# Mutations at the interface of a nanobody and a Sigma-70-like protein

The target was a Sigma-70-like protein from Streptosporangiales, possibly a single domain of it. Its largely helical binding site combined a row of leucines with several arginines. All structures and binding outcomes described here were computational predictions, not experimental measurements.

Target sequence: MIETATVTRPSFAELFAAHYHALVRLAGLLGADDPEDIAQEAFSRLHTRRLRDDGAALAHLRSTVCNLTRNRLQPDP

Starting nanobody sequence: EVQLQASGGGLVQAGGSLRLSCAASRSISSFLVMGWYRQAPGKQRELVASILSDGDTLYPDSVKGRFAISRDNAENTVYLQMNSLKPEDTAVYYCNTMDLSLEEFWGQGTQVTVSS

The two are predicted to dock like this:
């Protein structure tokens, strides 16, 4: 198997397998009451976006978890 | 690979203070979040403090107002200042970090024992 230079686009299932538990831990480190719910919601929002590679997907997942956790801790009136 | 070295544990009387240190083998300015966990025998590991790259800190109610997490980027070290210690704070304390790829790194534990 020979590669010259590639950017490999992972499937949704591969992204979930690679990142879900780490996003759960991130949400916990940020103080979420239900870190699994936060991580699941982040993946739901990723599914509706058109991202081309793992780095972009990870950055969006990370940002989404951070934003969701802060919103749930300080919901708008 | 990142190596984390936790130290500073020991035996202290209730009401006392300890400062834990977590030295990293590479620059801590590259991490997304750093945290301290503790685990008492027969219990699950629980978060006791975290500090984000922007300096925000988080504590559960059980330690809020008594524990303070801080970092020194020049020394590549994260600290946990523990004041007003109680016997229920007795545990092995672990530091960890998570980088931008969400890879976690864990230090070896340091024992904290608080006697009544």
């Amino acid at each position: 198997m020979i590669e010259t230079a590639t950017v490999t686009r992972p499937s949704f299932a591969e992204l979930f397998a690679a990142h879900y538990h780490a996003l759960v831990r991130l949400a916990g480190l940020l103080g979420a009451d239900d870190p699994e719910d936060i991580a699941q919601e982040a993946f739901s929002r990723l599914h509706t976006r058109r991202l081309r590679d793992d780095g972009a997907a990870l950055a969006h997942l990370r940002s989404t978890v951070c934003n969701l956790t802060r919103n749930r801790l300080q919901p708008d009136p | 690979e990142v190596q984390l070295q936790a130290s500073g544990g020991g035996l202290v009387q209730a009401g006392g203070s300890l400062r834990l240190s977590c030295a990293a083998s590479r620059s801590i300015s590259s991490f997304l979040v750093m945290g301290w966990y503790r685990q008492a025998p027969g219990k699950q590991r629980e978060l006791v403090a975290s500090i984000l790259s922007d300096g925000d800190t988080l504590y559960p109610d059980s330690v809020k107002g008594r524990f303070a997490i801080s970092r020194d980027n020049a020394e590549n070290t994260v600290y946990l200042q523990m004041n007003s210690l109680k016997p229920e704070d007795t545990a092995v304390y672990y530091c960890n970090t998570m980088d931008l790829s969400l890879e976690e790194f864990w230090g070896q534990g340091t024992q904290v024992t608080v006697s009544s």

Residues were numbered sequentially along each chain, without an antibody numbering scheme. At the start, the nanobody's framework and binding loops (CDR1 to CDR3) covered target Leu26, Leu29 and Leu30, with salt bridges to target Arg25 and Arg70. Each trial mutated the baseline, the best nanobody so far, and was compared with it.

## CDR1 and its neighbours

Trial 1 combined Leu32Asp and Val33Pro in CDR1, Leu52Phe in CDR2 and Asp99Thr in CDR3, and ranked far higher. Leu32 had lain against target Leu26 and Arg62, whereas Asp32 formed a salt bridge and a backbone hydrogen bond with Arg62. Position 33 shifted from target Leu29 to Leu26 and Leu30. Phe52 kept the contact with target Leu30 and extended to Cys66 and Arg70, while Thr99 only grazed Arg62. Charge pairing and broader packing plausibly helped, although no mutation was isolated. This design became the baseline.

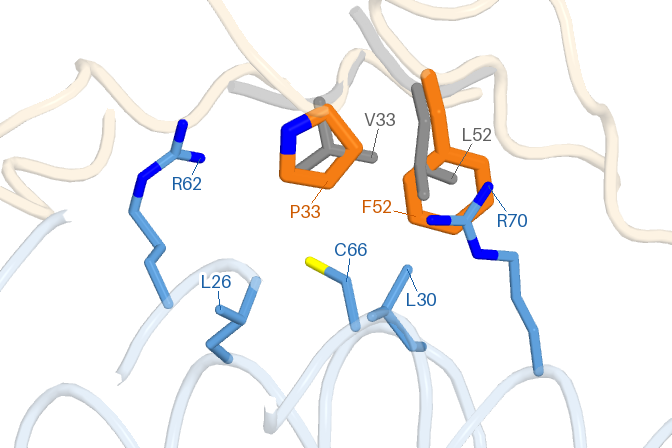
Leu52Phe and Val33Pro near target Leu26, Leu30, Arg62, Cys66 and Arg70, with the old binder laid onto the new pose (old side chains gray, new ones orange, target residues blue). The close-ups each come from a single predicted structure, whose polar contacts are dashed; a bond that most other predictions lack is treated as absent in the text.

In trial 2, Asp32Glu was predicted to bind worse and was dropped. Glutamate lost both the salt bridge and the backbone hydrogen bond, merely brushing target Arg62 and Cys66. With the charge unchanged, its extra length probably fitted this spot poorly.

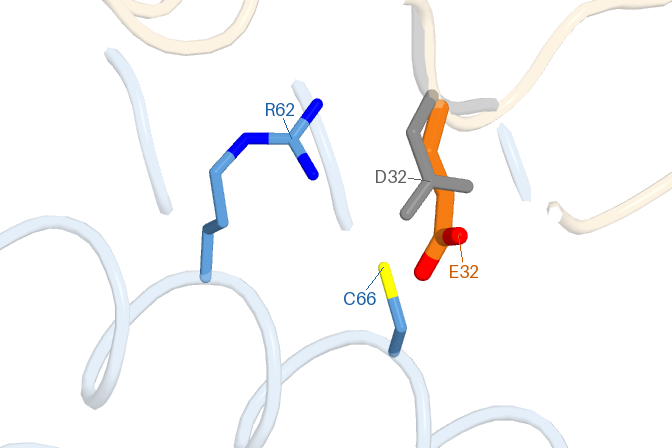
Asp32Glu beside target Arg62 and Cys66.

Trial 3 paired Pro33Glu with Leu100Gln in CDR3 and ranked far lower. No reliable binding pose emerged, and the baseline stood. Pro33 had rested on target Leu26 and Leu30, while Leu100 had made little contact. Placing a charge against those leucines was a plausible cause, but the mutations could not be separated.

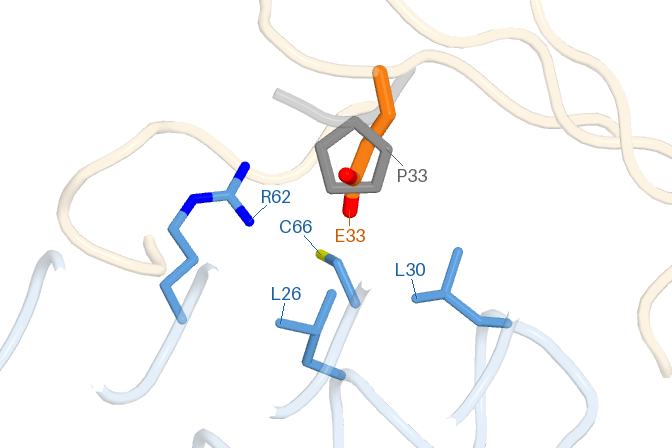
Pro33Glu with target Leu26, Leu30, Arg62 and Cys66.

## CDR2 and CDR3

Asp56Trp and Leu58His in CDR2, with Met98Leu and Thr99Glu in CDR3, ranked lower in trial 4 and were discarded. Trp56 spread over target Leu30, Arg70, Leu73 and Gln74 and hydrogen-bonded to the Leu30 backbone, but gave up the salt bridge to Arg70. His58 stayed on target Leu30 but exchanged Leu73 and Gln74 for Gly31. Contacts at positions 98 and 99 were unchanged. The added aromatic surface may not have compensated for the lost charge pair and packing.

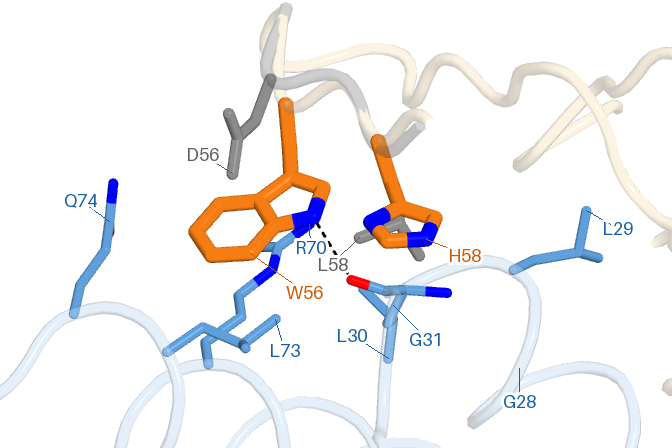
Leu58His and Asp56Trp near target Leu30, Gly31, Arg70, Leu73 and Gln74, with the old binder laid onto the new pose.

Trial 5 introduced Asn96Met and Ser101Gly in CDR3, and the design was predicted to bind better. Met96 lacked even the marginal contact that Asn96 had made with target Leu29, and Gly101, like the serine, only skimmed target Leu58. Binder Met98 and Glu104 also came off target Leu29. The contacts did not explain the gain, though an effect on loop shape was possible. Both mutations joined the baseline.

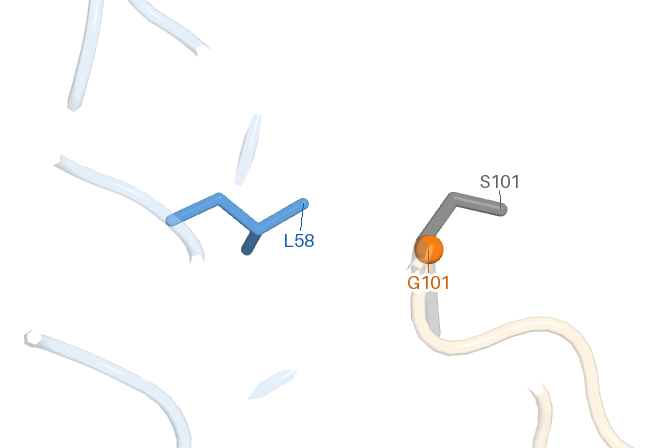
Ser101Gly beside target Leu58.

Leu102Lys, in trial 6, ranked far lower and was not kept. This CDR3 leucine had nestled among target Ala22, Leu23, Leu58 and Arg62, and with lysine the complex could not be modelled with confidence. A positive charge was probably ill suited to a mostly nonpolar patch bordered by arginine.

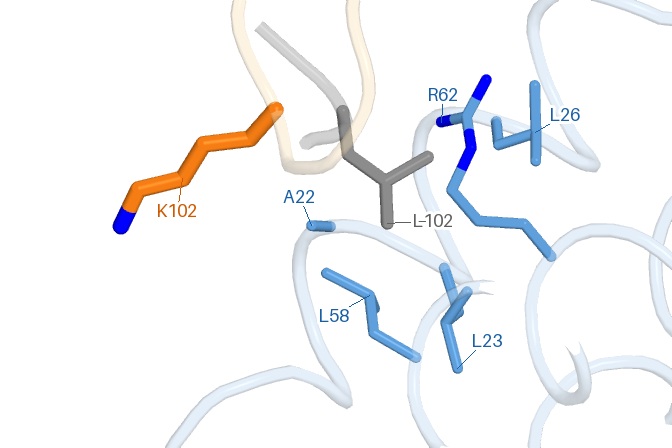
Leu102Lys among target Ala22, Leu23, Leu26, Leu58 and Arg62.

Trial 7 combined Asp54Thr in CDR2 with Leu100Ile, Gly101Ala and Leu102Phe, and was predicted to bind far worse. Thr54 lost the aspartate's salt bridge to target Arg70, and binder Phe52 left that arginine too. Ile100 gained a backbone hydrogen bond to target Arg62, but neither Ala101 nor Phe102 reached target Leu58. A weaker hold on Arg70 and a poorer CDR3 fit could both have contributed. The baseline was retained.

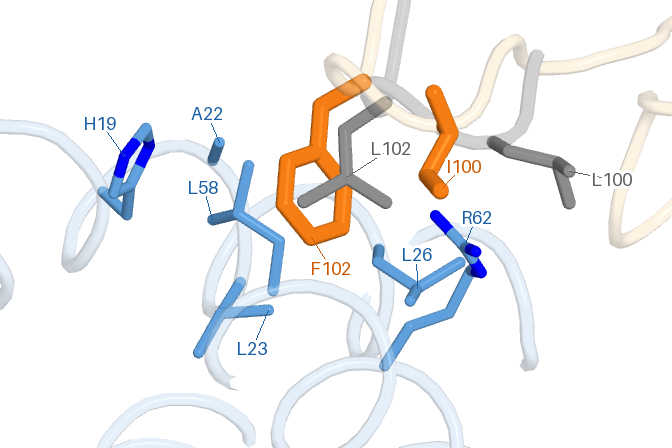
Leu102Phe and Leu100Ile near target His19, Ala22, Leu23, Leu26, Leu58 and Arg62.

In trial 8, Leu100Asn alone ranked lower and was set aside. Both side chains sat at the fringe of target Leu58 and Arg62, so their own contacts offered no explanation. Binder Asp32 lost its salt bridge to Arg62, but whether this caused the decline was unclear.

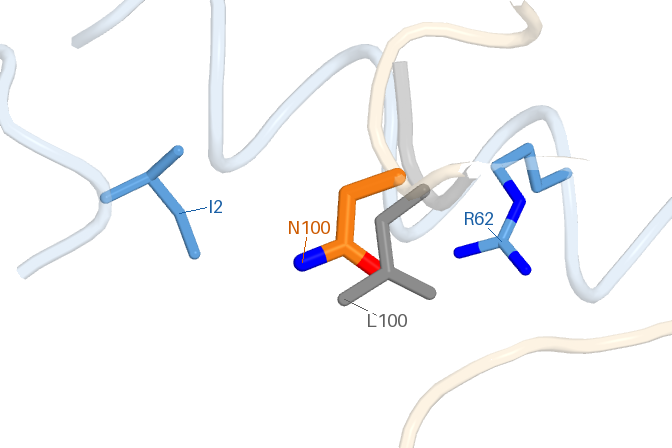
Leu100Asn with target Ile2 and Arg62.

Met98Trp was predicted to bind better in trial 9 and entered the baseline. Methionine had contacted target Leu26, and tryptophan covered Arg25 as well. Its broad ring probably suited the adjoining leucine and arginine side chains. Elsewhere, binder Pro33 gained target Cys66, and binder Leu102 exchanged target Ala22 for His19.

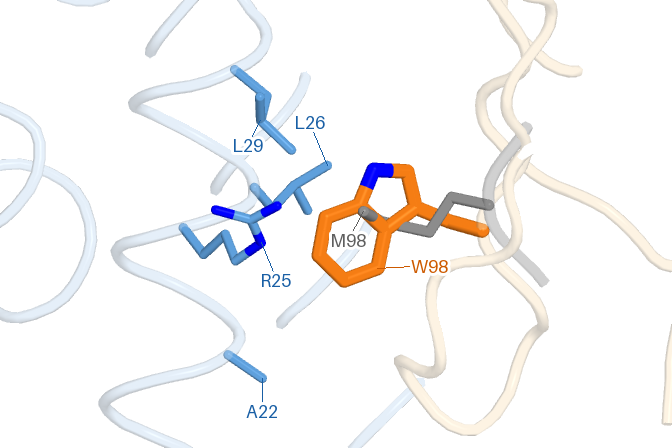
Met98Trp beside target Ala22, Arg25, Leu26 and Leu29.

## Positions across the three loops

Trial 10 brought together Pro33Gln, Leu58Tyr, Met96Val and Thr99Lys, and ranked far lower. It gave no dependable pose and was rejected. Pro33 had packed against target Leu26 and Cys66, and binder Leu58 against target Leu30 and Leu73; the other positions were peripheral. More polar groups may have disrupted these nonpolar contacts, and Lys99 may have repelled target Arg62.

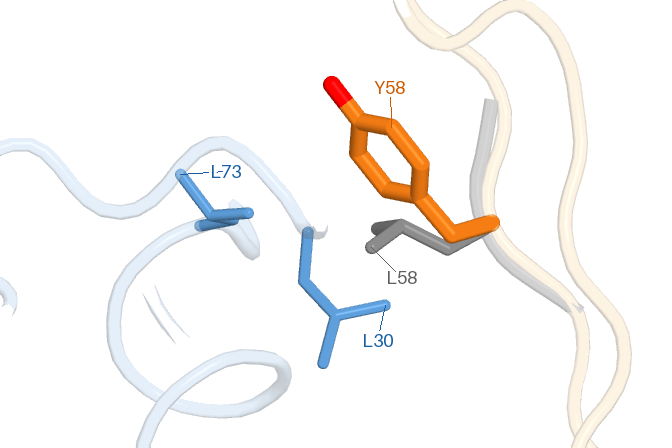
Leu58Tyr near target Leu30 and Leu73, with the variant laid onto the earlier design's pose.

With Phe31Leu in CDR1, trial 11 ranked about level with the baseline, which was kept. Neither residue touched the target consistently, which probably explained the tolerance, although binder Leu100 stopped packing against target Arg62.

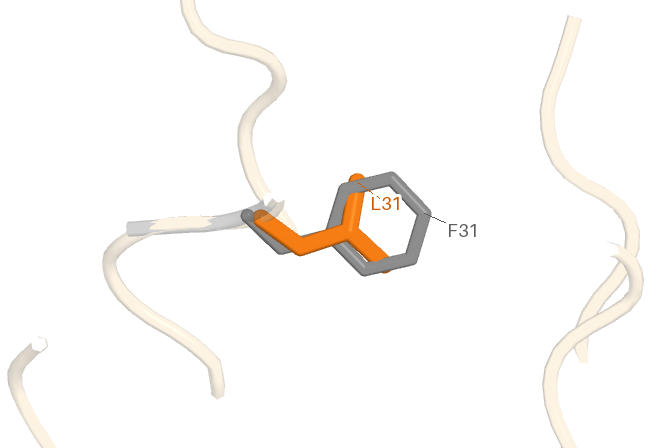
Phe31Leu, with no target residue close enough to be drawn.

Phe52Ile and Asp56Asn together were predicted to bind worse in trial 12 and were not adopted. Isoleucine retained target Cys66 but lost Leu30 and Arg70. Neutral Asn56 still touched Arg70 but could not form a salt bridge, and the bridge from binder Asp54 also disappeared. This suggested that the arginine preferred aromatic and acidic partners, without showing which mattered more.

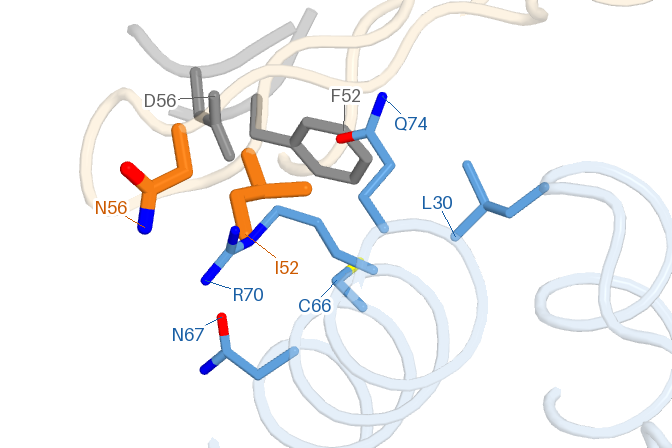
Phe52Ile and Asp56Asn near target Leu30, Cys66, Arg70 and Gln74.

Trial 13 tested Leu100Ser, which ranked about the same and left the baseline in place. In this baseline, Leu100 packed against target Arg62 and hydrogen-bonded to it through the backbone. Serine made only glancing contact, but the backbones of binder Ser30, Trp98 and Thr99 gained bonds to Arg62, perhaps compensating. The Asp32 salt bridge was lost here too, so its loss alone was unlikely to explain the asparagine result.

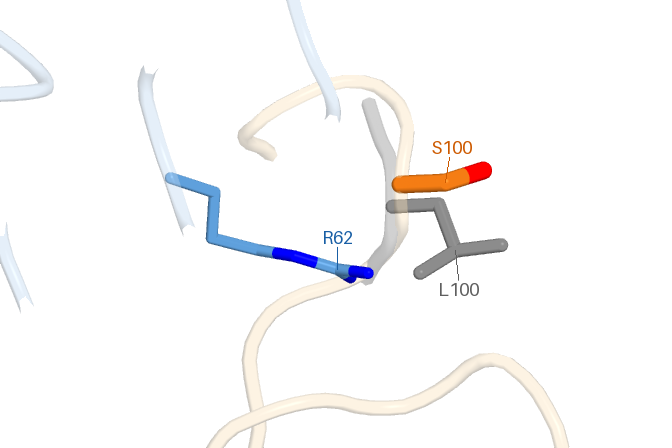
Leu100Ser beside target Arg62.

In trial 14, Asp32Ser, Phe52Ala, Leu58Met and Leu102Phe ranked far lower. The variant could not be placed reliably on the target and was discarded. It had removed an acidic partner of target Arg62 and the ring spanning Leu30, Cys66 and Arg70, while altering the leucines that met target Leu73 and Leu23. Any of these changes could have contributed.

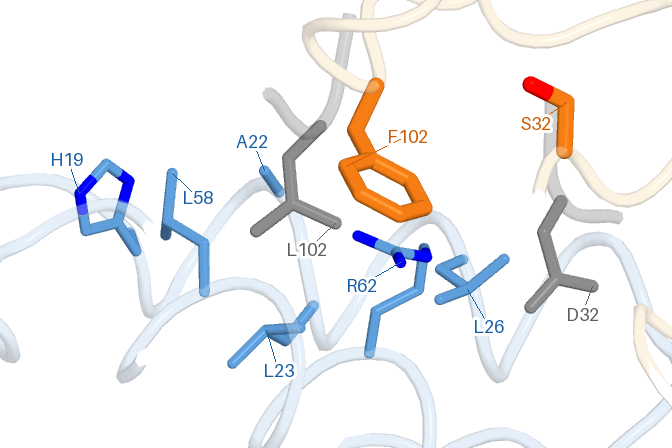
Leu102Phe and Asp32Ser near target His19, Leu23, Leu26, Leu58 and Arg62, with the variant laid onto the earlier design's pose.

Glu104Asp in CDR3 left predicted binding essentially unchanged in trial 15 and was not carried forward. The shorter acid kept both the packing and the salt bridge with target Arg25, suggesting that either length fitted here. Binder Asp32 again lost its bridge to target Arg62, with no evident net cost.

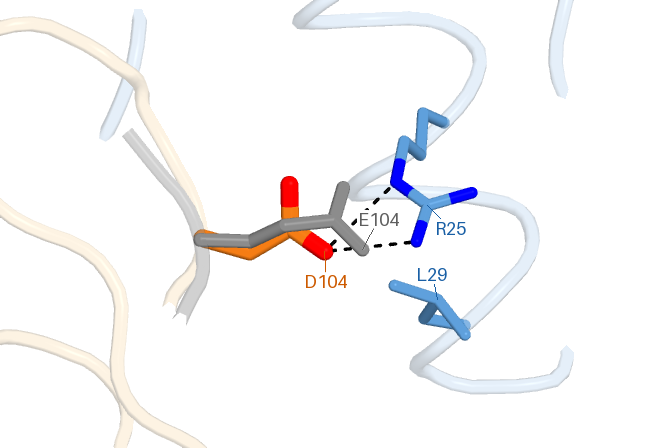
Glu104Asp beside target Arg25 and Leu29.

Trial 16 combined Phe52Ile, Leu58Thr, Thr99Val and Glu104Ala, and was predicted to bind far worse. No trustworthy pose was found, and the baseline remained. The smaller CDR2 residues probably covered target Leu30, Arg70 and Leu73 less well, and alanine could not pair with Arg25. Thr99 had made little contact, but individual effects were unresolved.

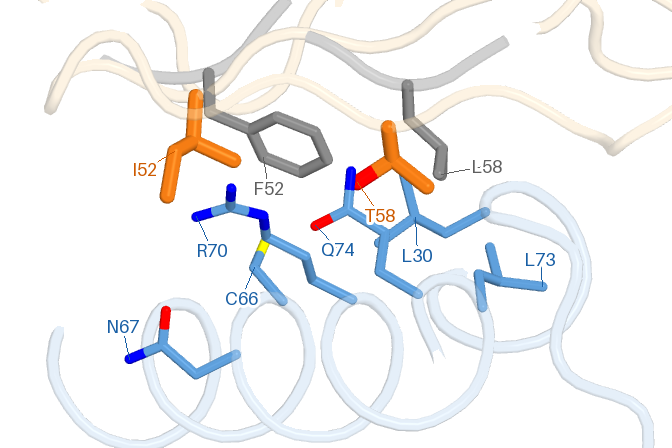
Phe52Ile and Leu58Thr near target Leu30, Cys66, Arg70 and Leu73.

Phe52Tyr, Leu58Val, Leu100Glu and Leu102Ile ranked lower in trial 17 and were not kept. Tyr52 held target Cys66 and Arg70, and Val58 held Leu73, but both left Leu30. Glu100 lost contact with target Arg62, and Ile102 traded target His19 and Leu23 for Ala22 and Leu58. Binder Pro33 also came off target Leu26 and Cys66. Poorer nonpolar packing was a plausible cause, despite new contacts from binder Trp98 and Asp56.

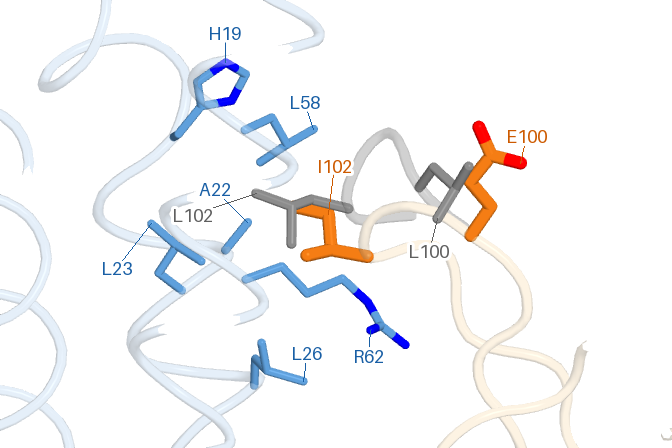
Leu102Ile and Leu100Glu near target His19, Ala22, Leu23, Leu26, Leu58 and Arg62.

## The complete interface

The best design came from trial 9 and carried Leu32Asp, Val33Pro, Leu52Phe, Asn96Met, Met98Trp, Asp99Thr and Ser101Gly. It ranked far higher than the starting nanobody, and its interface was modelled with confidence.

Final nanobody sequence: EVQLQASGGGLVQAGGSLRLSCAASRSISSFDPMGWYRQAPGKQRELVASIFSDGDTLYPDSVKGRFAISRDNAENTVYLQMNSLKPEDTAVYYCMTWTLGLEEFWGQGTQVTVSS

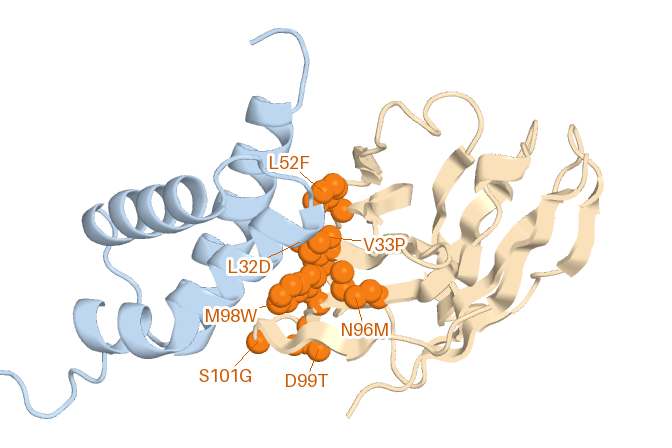
The whole final complex, with the target pale blue, the binder pale orange and side chains that differ from the start as orange spheres.

The predictions favored nonpolar coverage of the target's leucines. Binder Trp98 lay on Arg25 and Leu26, Pro33 on Leu26 and Cys66, and Leu102 on His19, Leu23 and Arg62. Binder Phe52 and Leu58 together covered target Leu30, Cys66, Arg70 and Leu73. Single mutations supported tryptophan over methionine at 98 and leucine over lysine at 102, whereas evidence for 33, 52 and 58 came only from combinations. Framework Tyr37, Leu47 and Trp106 met target Leu29 and Leu30 but were never varied.

The predictions also favored acidic partners for the target's arginines: binder Asp32 at Arg62, Asp54 and Asp56 at Arg70, and either glutamate or aspartate at 104 for Arg25. Binder position 31 tolerated leucine, and position 100 tolerated serine but not asparagine. The clearest changes to avoid were lysine at 102 and glutamate at 32. Less directly, the predictions argued against polar replacements for Pro33, shrinking Phe52, and removing the acids that faced target Arg70.